The starting design is a 67-residue minibinder that rests its second and third helices against the target, a response regulatory domain-containing protein from Candidatus Amesbacteria.

Target: MSEIEKAVIVLIEDDAENARKIRDILHQGGHAIIEELCWVATAMNAVDTFEELGVNVVLLDRDIFGGNIVDAGFISRTREFAPGVRIIGTAADPIEEVDVDLTKKGIEKLNEVITILLDKKG

Starting design: MSKEERLALLKELKKIIEEQLEENKGNRRKRREFEELIGIVDWLAENGGSDKDIEKFVKYIEFIFEQ

Computed backbone of the complex, before any changes:
Amino acid sequence: MSEIEKAVIVLIEDDAENARKIRDILHQGGHAIIEELCWVATAMNAVDTFEELGVNVVLLDRDIFGGNIVDAGFISRTREFAPGVRIIGTAADPIEEVDVDLTKKGIEKLNEVITILLDKKG
Amino acid sequence: MSKEERLALLKELKKIIEEQLEENKGNRRKRREFEELIGIVDWLAENGGSDKDIEKFVKYIEFIFEQ
Repeated sequence: MSEIEKAVIVLIEDDAENARKIRDILHQGGHAIIEELCWVATAMNAVDTFEELGVNVVLLDRDIFGGNIVDAGFISRTREFAPGVRIIGTAADPIEEVDVDLTKKGIEKLNEVITILLDKKG
Repeated sequence: MSKEERLALLKELKKIIEEQLEENKGNRRKRREFEELIGIVDWLAENGGSDKDIEKFVKYIEFIFEQ
């Protein structure tokens, strides 16, 4: 039983080991990933669907199949088309424009961060 | 892995992914995940990904199929 808004999570990650670690951590906190994307072109196109799907959290790597998704403009596009989405950085190095940046070293705090981000009203 | 072996593997993977896409065409989220994998197959076939790129991709496909 949760007293916070339910997380609707998209993972953007192309490394299977990292993706499994994230999934396992989220499961321990009672969360599930609704969609896993690993290619820049797909992730950029998916932004248009985030609002209708109720997505409120994106876990964002930087370098995935197809290149650097931050340089492709993923964050600014998400702010424009899905402003309710919170972005958590999960790359090897920090990503400046995200809402919270954990990097790969901080992923153990994922559930805590999600609770904090979704405990806010609108 | 030879070029011929790489292309044969990619063709086999694409067939498997296309079968999963057909089986899941009513599931909007799964459809996109499988379409993404097909796009990556085509990209690797065209651009000649390294053996490490192929191995990484195969492991990622296995992760997706676990879901």

All structures and binding outcomes here are computed, not measured. Residues belong to the binder unless identified as the target's.

On helix 2, R32 forms a salt bridge with target E35, E36 hydrogen-bonds to the backbone of target C38 and W39, and I40 lies against target W39 and F65. On helix 3, K56 pairs with target D14, F57 meets target F65, and F63 covers target A16, A19, R20 and R23. Each variant is built on the best design so far.

## Variant 1

Is the R28S, E33W, Q67K variant worth synthesizing for tighter binding?

Prediction: No, it probably binds far worse. Serine loses R28's salt bridge with target E52, and tryptophan loses E33's hydrogen bond to the backbone of target E36. None of the new side chains finds a lasting partner, though their individual effects cannot be separated.

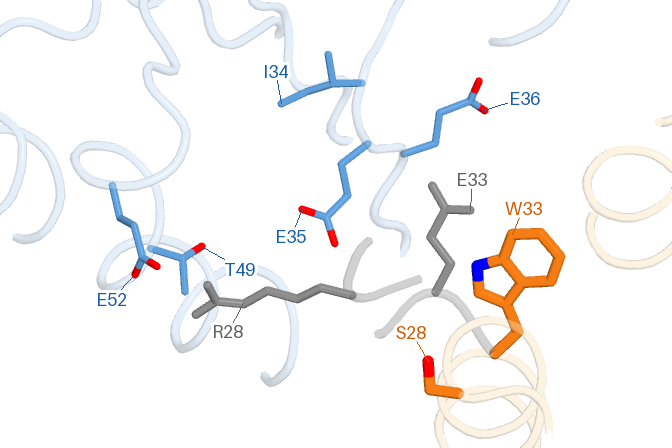
E33W and R28S near target E35, E36 and E52, with old side chains gray, new ones orange and target residues blue. These views use one predicted model apiece and draw its polar contacts as dashes; a bond that most other predictions lack is treated as absent in the text.

## Variant 2

Do K56N, F57L, F63T and Q67S strengthen binding?

Prediction: No, binding is expected to get much weaker. The binder can no longer be placed reliably. Removing the charge facing target D14 along with two interface rings plausibly leaves helix 3 too little grip.

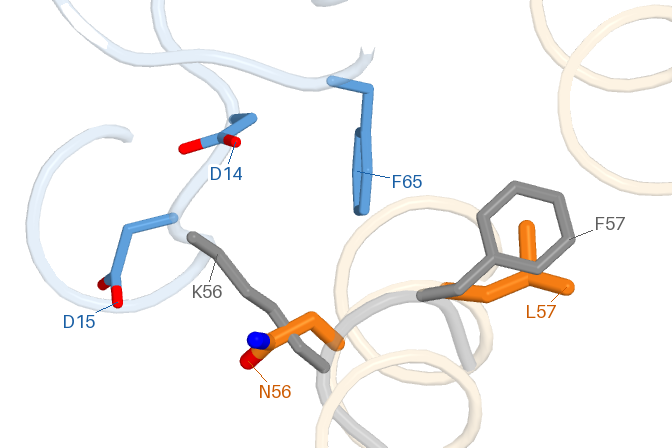
K56N and F57L, overlaid on the earlier pose, near target D14, D15 and F65.

## Variant 3

What is the expected outcome of R29Y, G39S and I64Y?

Prediction: Probably diminished binding. Y29 keeps the contact with target I34 and adds target E35 and L53, while positions 39 and 64 lose their marginal contacts. E33 now sits near the like-charged target E35, and E66 loses its salt bridge with target R23, which may outweigh the added packing.

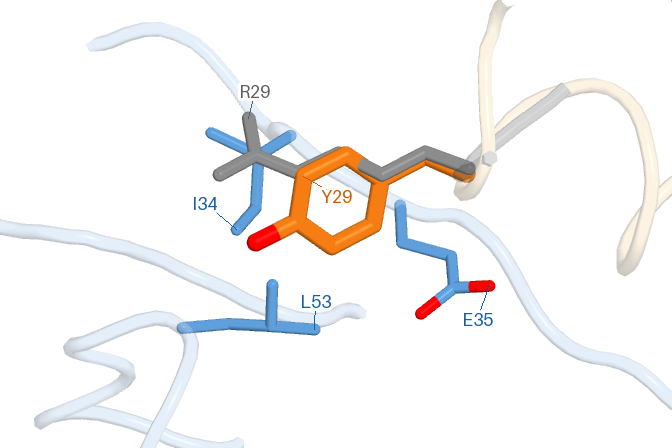
R29Y beside target I34, E35 and L53.

## Variant 4

Is R32K worth making if the goal is tighter binding?

Prediction: No, it is predicted to bind far worse. Lysine keeps the salt bridge with target E35 but loses arginine's packing against target T42 and A46 and its hydrogen bond to target T49. In this setting, charge alone seems insufficient.

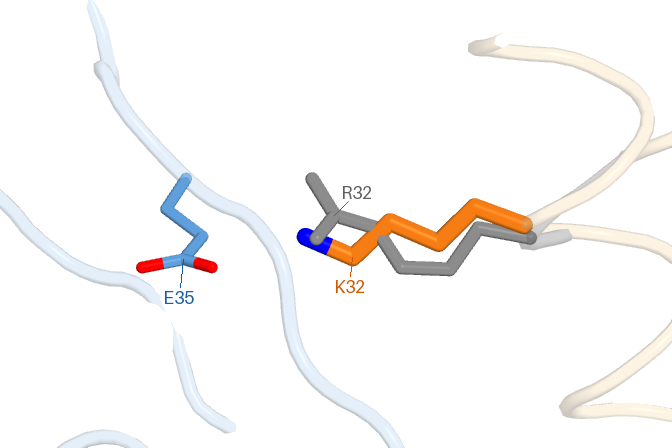
R32K beside target E35, with the old binder overlaid on the new pose.

## Variant 5

Do R29L, E36L, E66N and Q67E strengthen binding?

Prediction: No, computed binding is far weaker. No dependable arrangement emerges. Leucine cannot reproduce E36's hydrogen bonds to the target backbone, and asparagine lacks the charge that pairs E66 with target R20 and R23. Either loss could contribute.

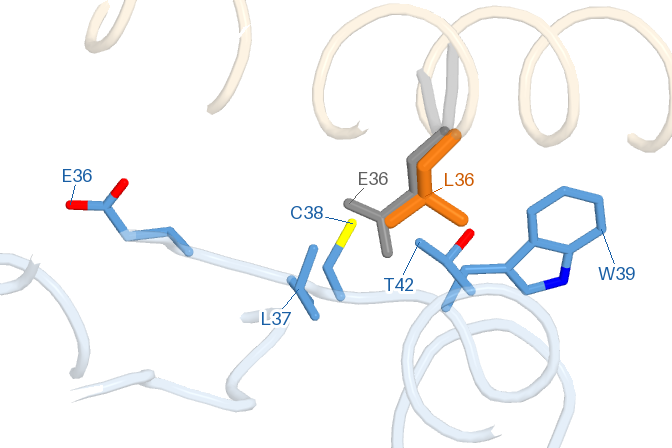
E36L, overlaid on the earlier pose, near target L37, C38, W39 and T42.

## Variant 6

What is the expected binding outcome of I40V?

Prediction: Probably improved binding. Valine, one carbon smaller, still lies against target W39 and F65, and R29 gains a hydrogen bond to the backbone of target I34. The smaller side chain may let helix 2 settle more comfortably. I40V is carried forward.

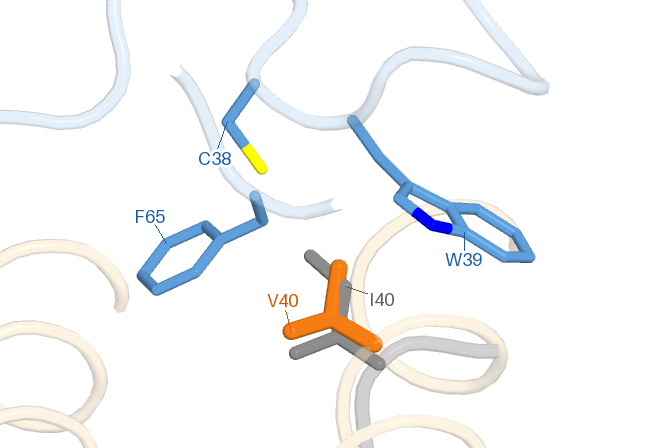
I40V beside target C38, W39 and F65.

## Variant 7

Is the R29Q, R32P, E36Y, I64L variant worth synthesizing?

Prediction: No, predicted binding is far worse. The binder's position becomes uncertain. Proline tends to disrupt helices, and three of helix 2's hydrogen-bonding side chains change at once, so no single cause can be assigned.

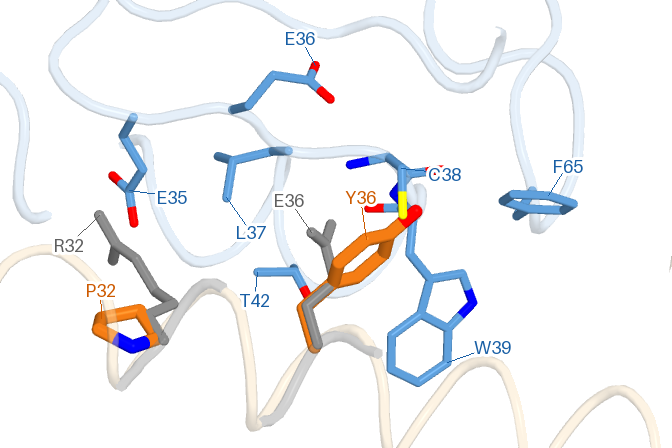
E36Y and R32P, overlaid on the earlier pose, near target E35, C38, W39 and T42.

## Variant 8

Does V40Y strengthen binding to the target?

Prediction: No, modelled binding gets much weaker. There is no trustworthy complex to inspect. Valine and isoleucine both fit against target W39 and F65, which suggests that tyrosine's ring is too bulky for this space.

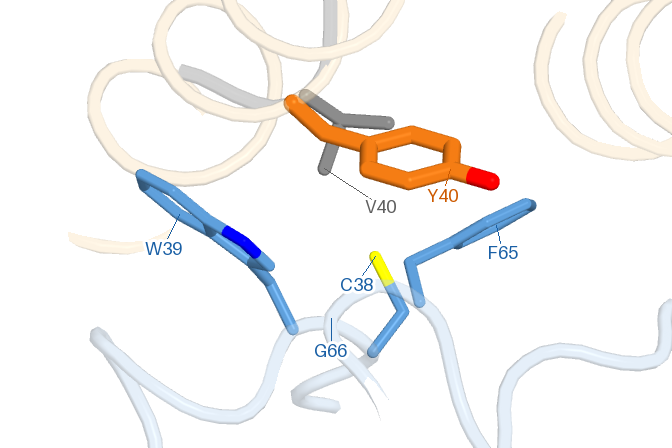
V40Y, overlaid on the earlier pose, near target W39 and F65.

## Variant 9

What outcome is expected from F63Y?

Prediction: Probably improved binding. The ring stays against target A16, A19 and R20, while the added hydroxyl hydrogen-bonds to target R23 and E36. Q67 also gains a hydrogen bond to target R23. Tyrosine appears to suit a nonpolar patch with a charged rim, and F63Y is kept.

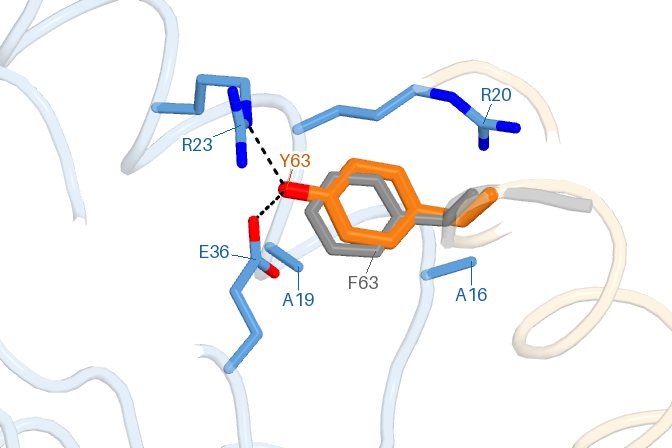
F63Y among target A16, A19, R20, R23 and E36.

## Variant 10

Is combining G39M, W43Q, Y63V and E66V worthwhile for tighter binding?

Prediction: No, the variant is expected to bind far worse. It finds no convincing placement. Likely contributors are the removal of W43's ring from target W39 and G66, Y63's packing and hydrogen bonds, and E66's salt bridge with target R20.

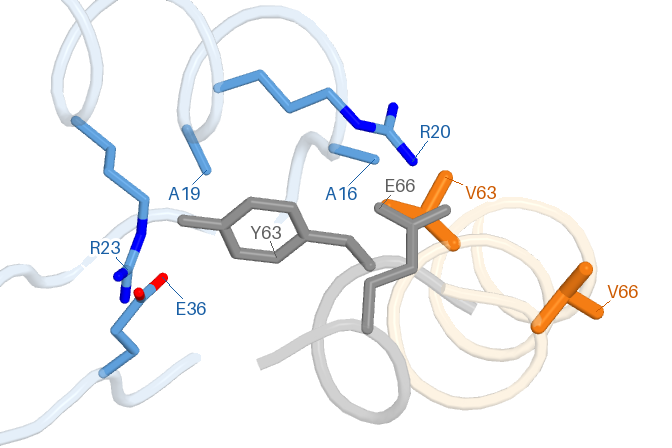
Y63V and E66V, overlaid on the earlier pose, near target A16, R20, R23 and E36.

## Variant 11

Does Q67L strengthen binding?

Prediction: No, predicted binding stays about the same. Leucine gives up the hydrogen bond to target R23, and E66 loses its salt bridge with target R20. New packing by E33, Y63 and I64 may compensate. The best design so far keeps Q67.

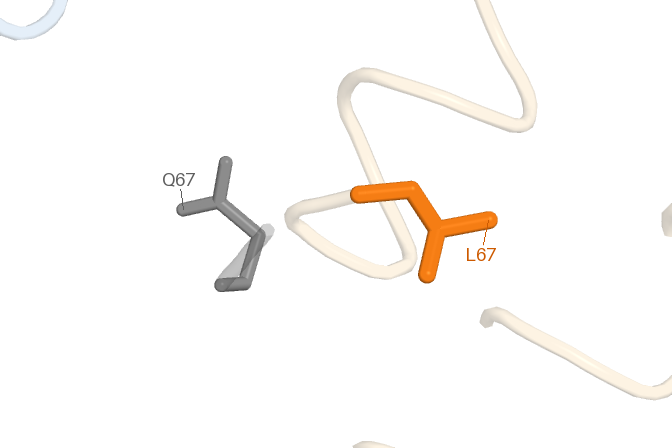
Q67L, with the old binder overlaid on the new pose.

## Variant 12

What is the expected outcome of E36Y alone?

Prediction: Probably diminished binding. Tyrosine still touches target L37 and T42 but loses the packing and backbone hydrogen bonds at target C38 and W39. R32 also comes away from target T42 and A46. A ring seems a poor replacement for a carboxylate that accepts backbone hydrogen bonds.

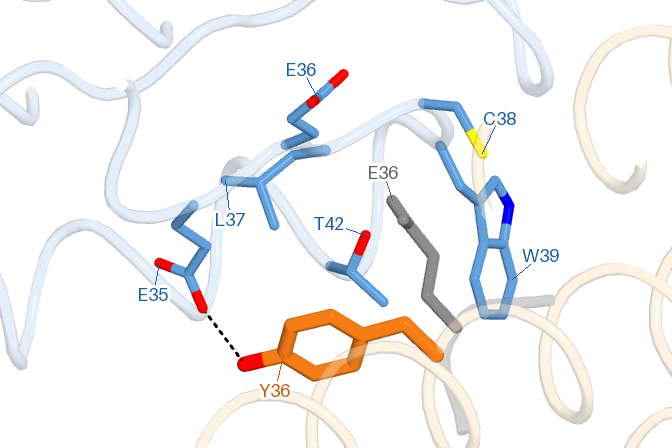
E36Y beside target L37, C38, W39 and T42.

## Variant 13

Is the I16M, F34Y, W43F, D53K variant worth synthesizing?

Prediction: Yes, likely worth it, as computed binding improves. F43 preserves tryptophan's contacts with target W39 and G66, and K53 lies against target F65, which aspartate only grazes. R29 gains a salt bridge with target E36 and a hydrogen bond to the backbone of target I33. Positions 16 and 34 make no lasting target contact. All four substitutions are carried forward, with no way to credit just one.

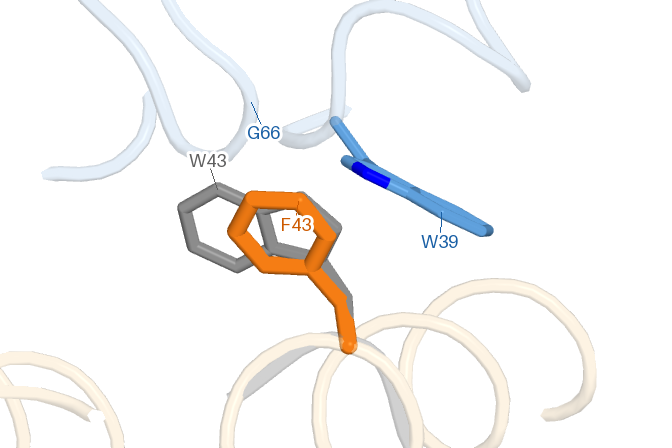
W43F beside target W39 and G66.

## Variant 14

Does I64F strengthen binding?

Prediction: No, binding is predicted to weaken greatly. Isoleucine only brushes target E36, and phenylalanine holds no contact, so local contacts explain little. R29 loses its bonds to target I33 and E36, and K53 leaves target F65, suggesting that the larger ring shifts how the binder sits.

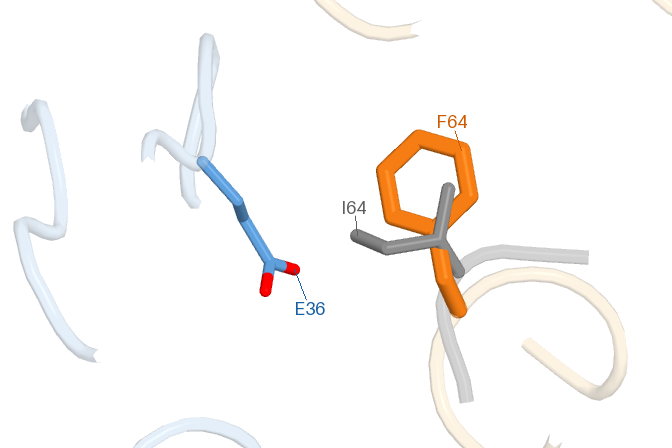
I64F near target E36.

## Variant 15

What is the expected outcome of Q20R, R32K and E33D?

Prediction: Probably improved binding. K32 retains only the salt bridge with target E35, D33 loses the hydrogen bond to the backbone of target E36, and binder R20 has no stable target partner. Binder E36 gains a hydrogen bond to target T42, but it also does so in variant 4, where R32K alone fares badly. The contacts therefore do not explain the improvement. All three substitutions are kept.

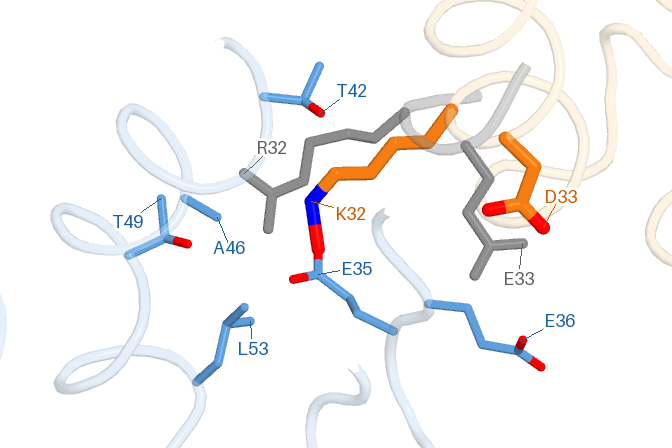
R32K and E33D near target E35, E36, T42, A46 and T49.

## Variant 16

Is E36D worth synthesizing for tighter binding?

Prediction: No, it is expected to bind far worse. Aspartate keeps the hydrogen bonds to target C38, W39 and T42 but no longer packs against the first two. Glutamate's extra methylene seems to matter alongside its carboxylate, so E36 stays.

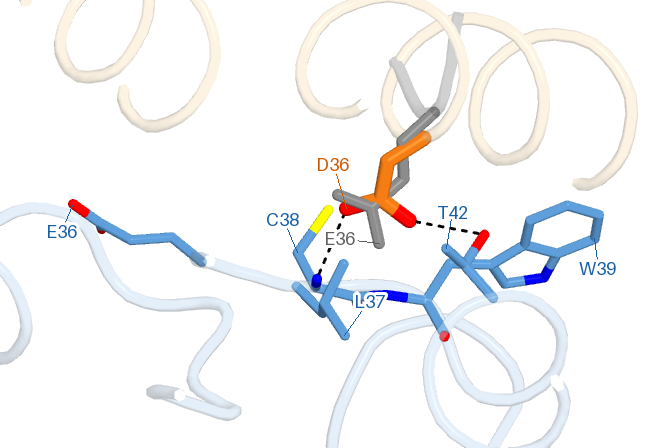
E36D beside target L37, C38, W39 and T42.

## What the predictions favor

The best design overall is variant 15, carrying I16M, Q20R, R32K, E33D, F34Y, I40V, W43F, D53K and F63Y. It is predicted to bind far better than the starting design, with a confidently modelled interface.

Final design: MSKEERLALLKELKKMIEERLEENKGNRRKRKDYEELIGVVDFLAENGGSDKKIEKFVKYIEYIFEQ

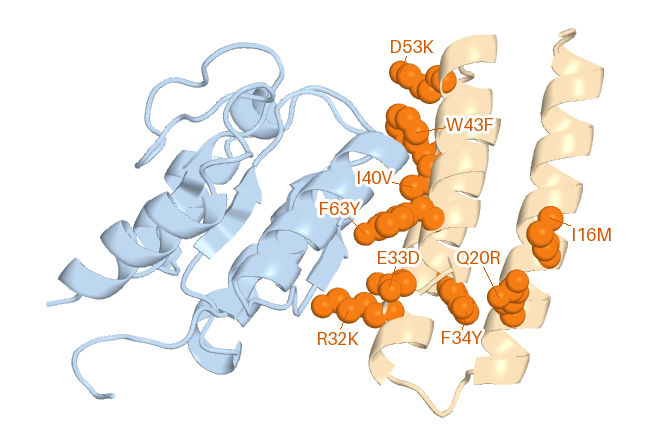
The whole final complex, with the target pale blue, the binder pale orange and side chains that differ from the start as orange spheres.

On helix 2, the predictions favor glutamate at position 36, which both packs against target C38 and W39 and hydrogen-bonds to their backbone. Position 40 does best with a small aliphatic side chain against target W39 and F65, and position 43 accommodates either phenylalanine or tryptophan. Positive charges at 29 and 32 meet target E36 and E35, respectively.

On helix 3, they favor tyrosine at 63, combining a ring for target A16 and A19 with a hydroxyl for target E36. Supporting contacts, not tested individually, come from K53 and F57 against target F65, K56 and Y60 against target D14, and E66 paired with target R20.

The predictions argue against shortening E36 or making it aromatic, and against large rings at 40 or 64. Even a conservative substitution needs checking in context: lysine at 32 is disfavored on its own in the starting design and succeeds only in a later one, together with Q20R and E33D.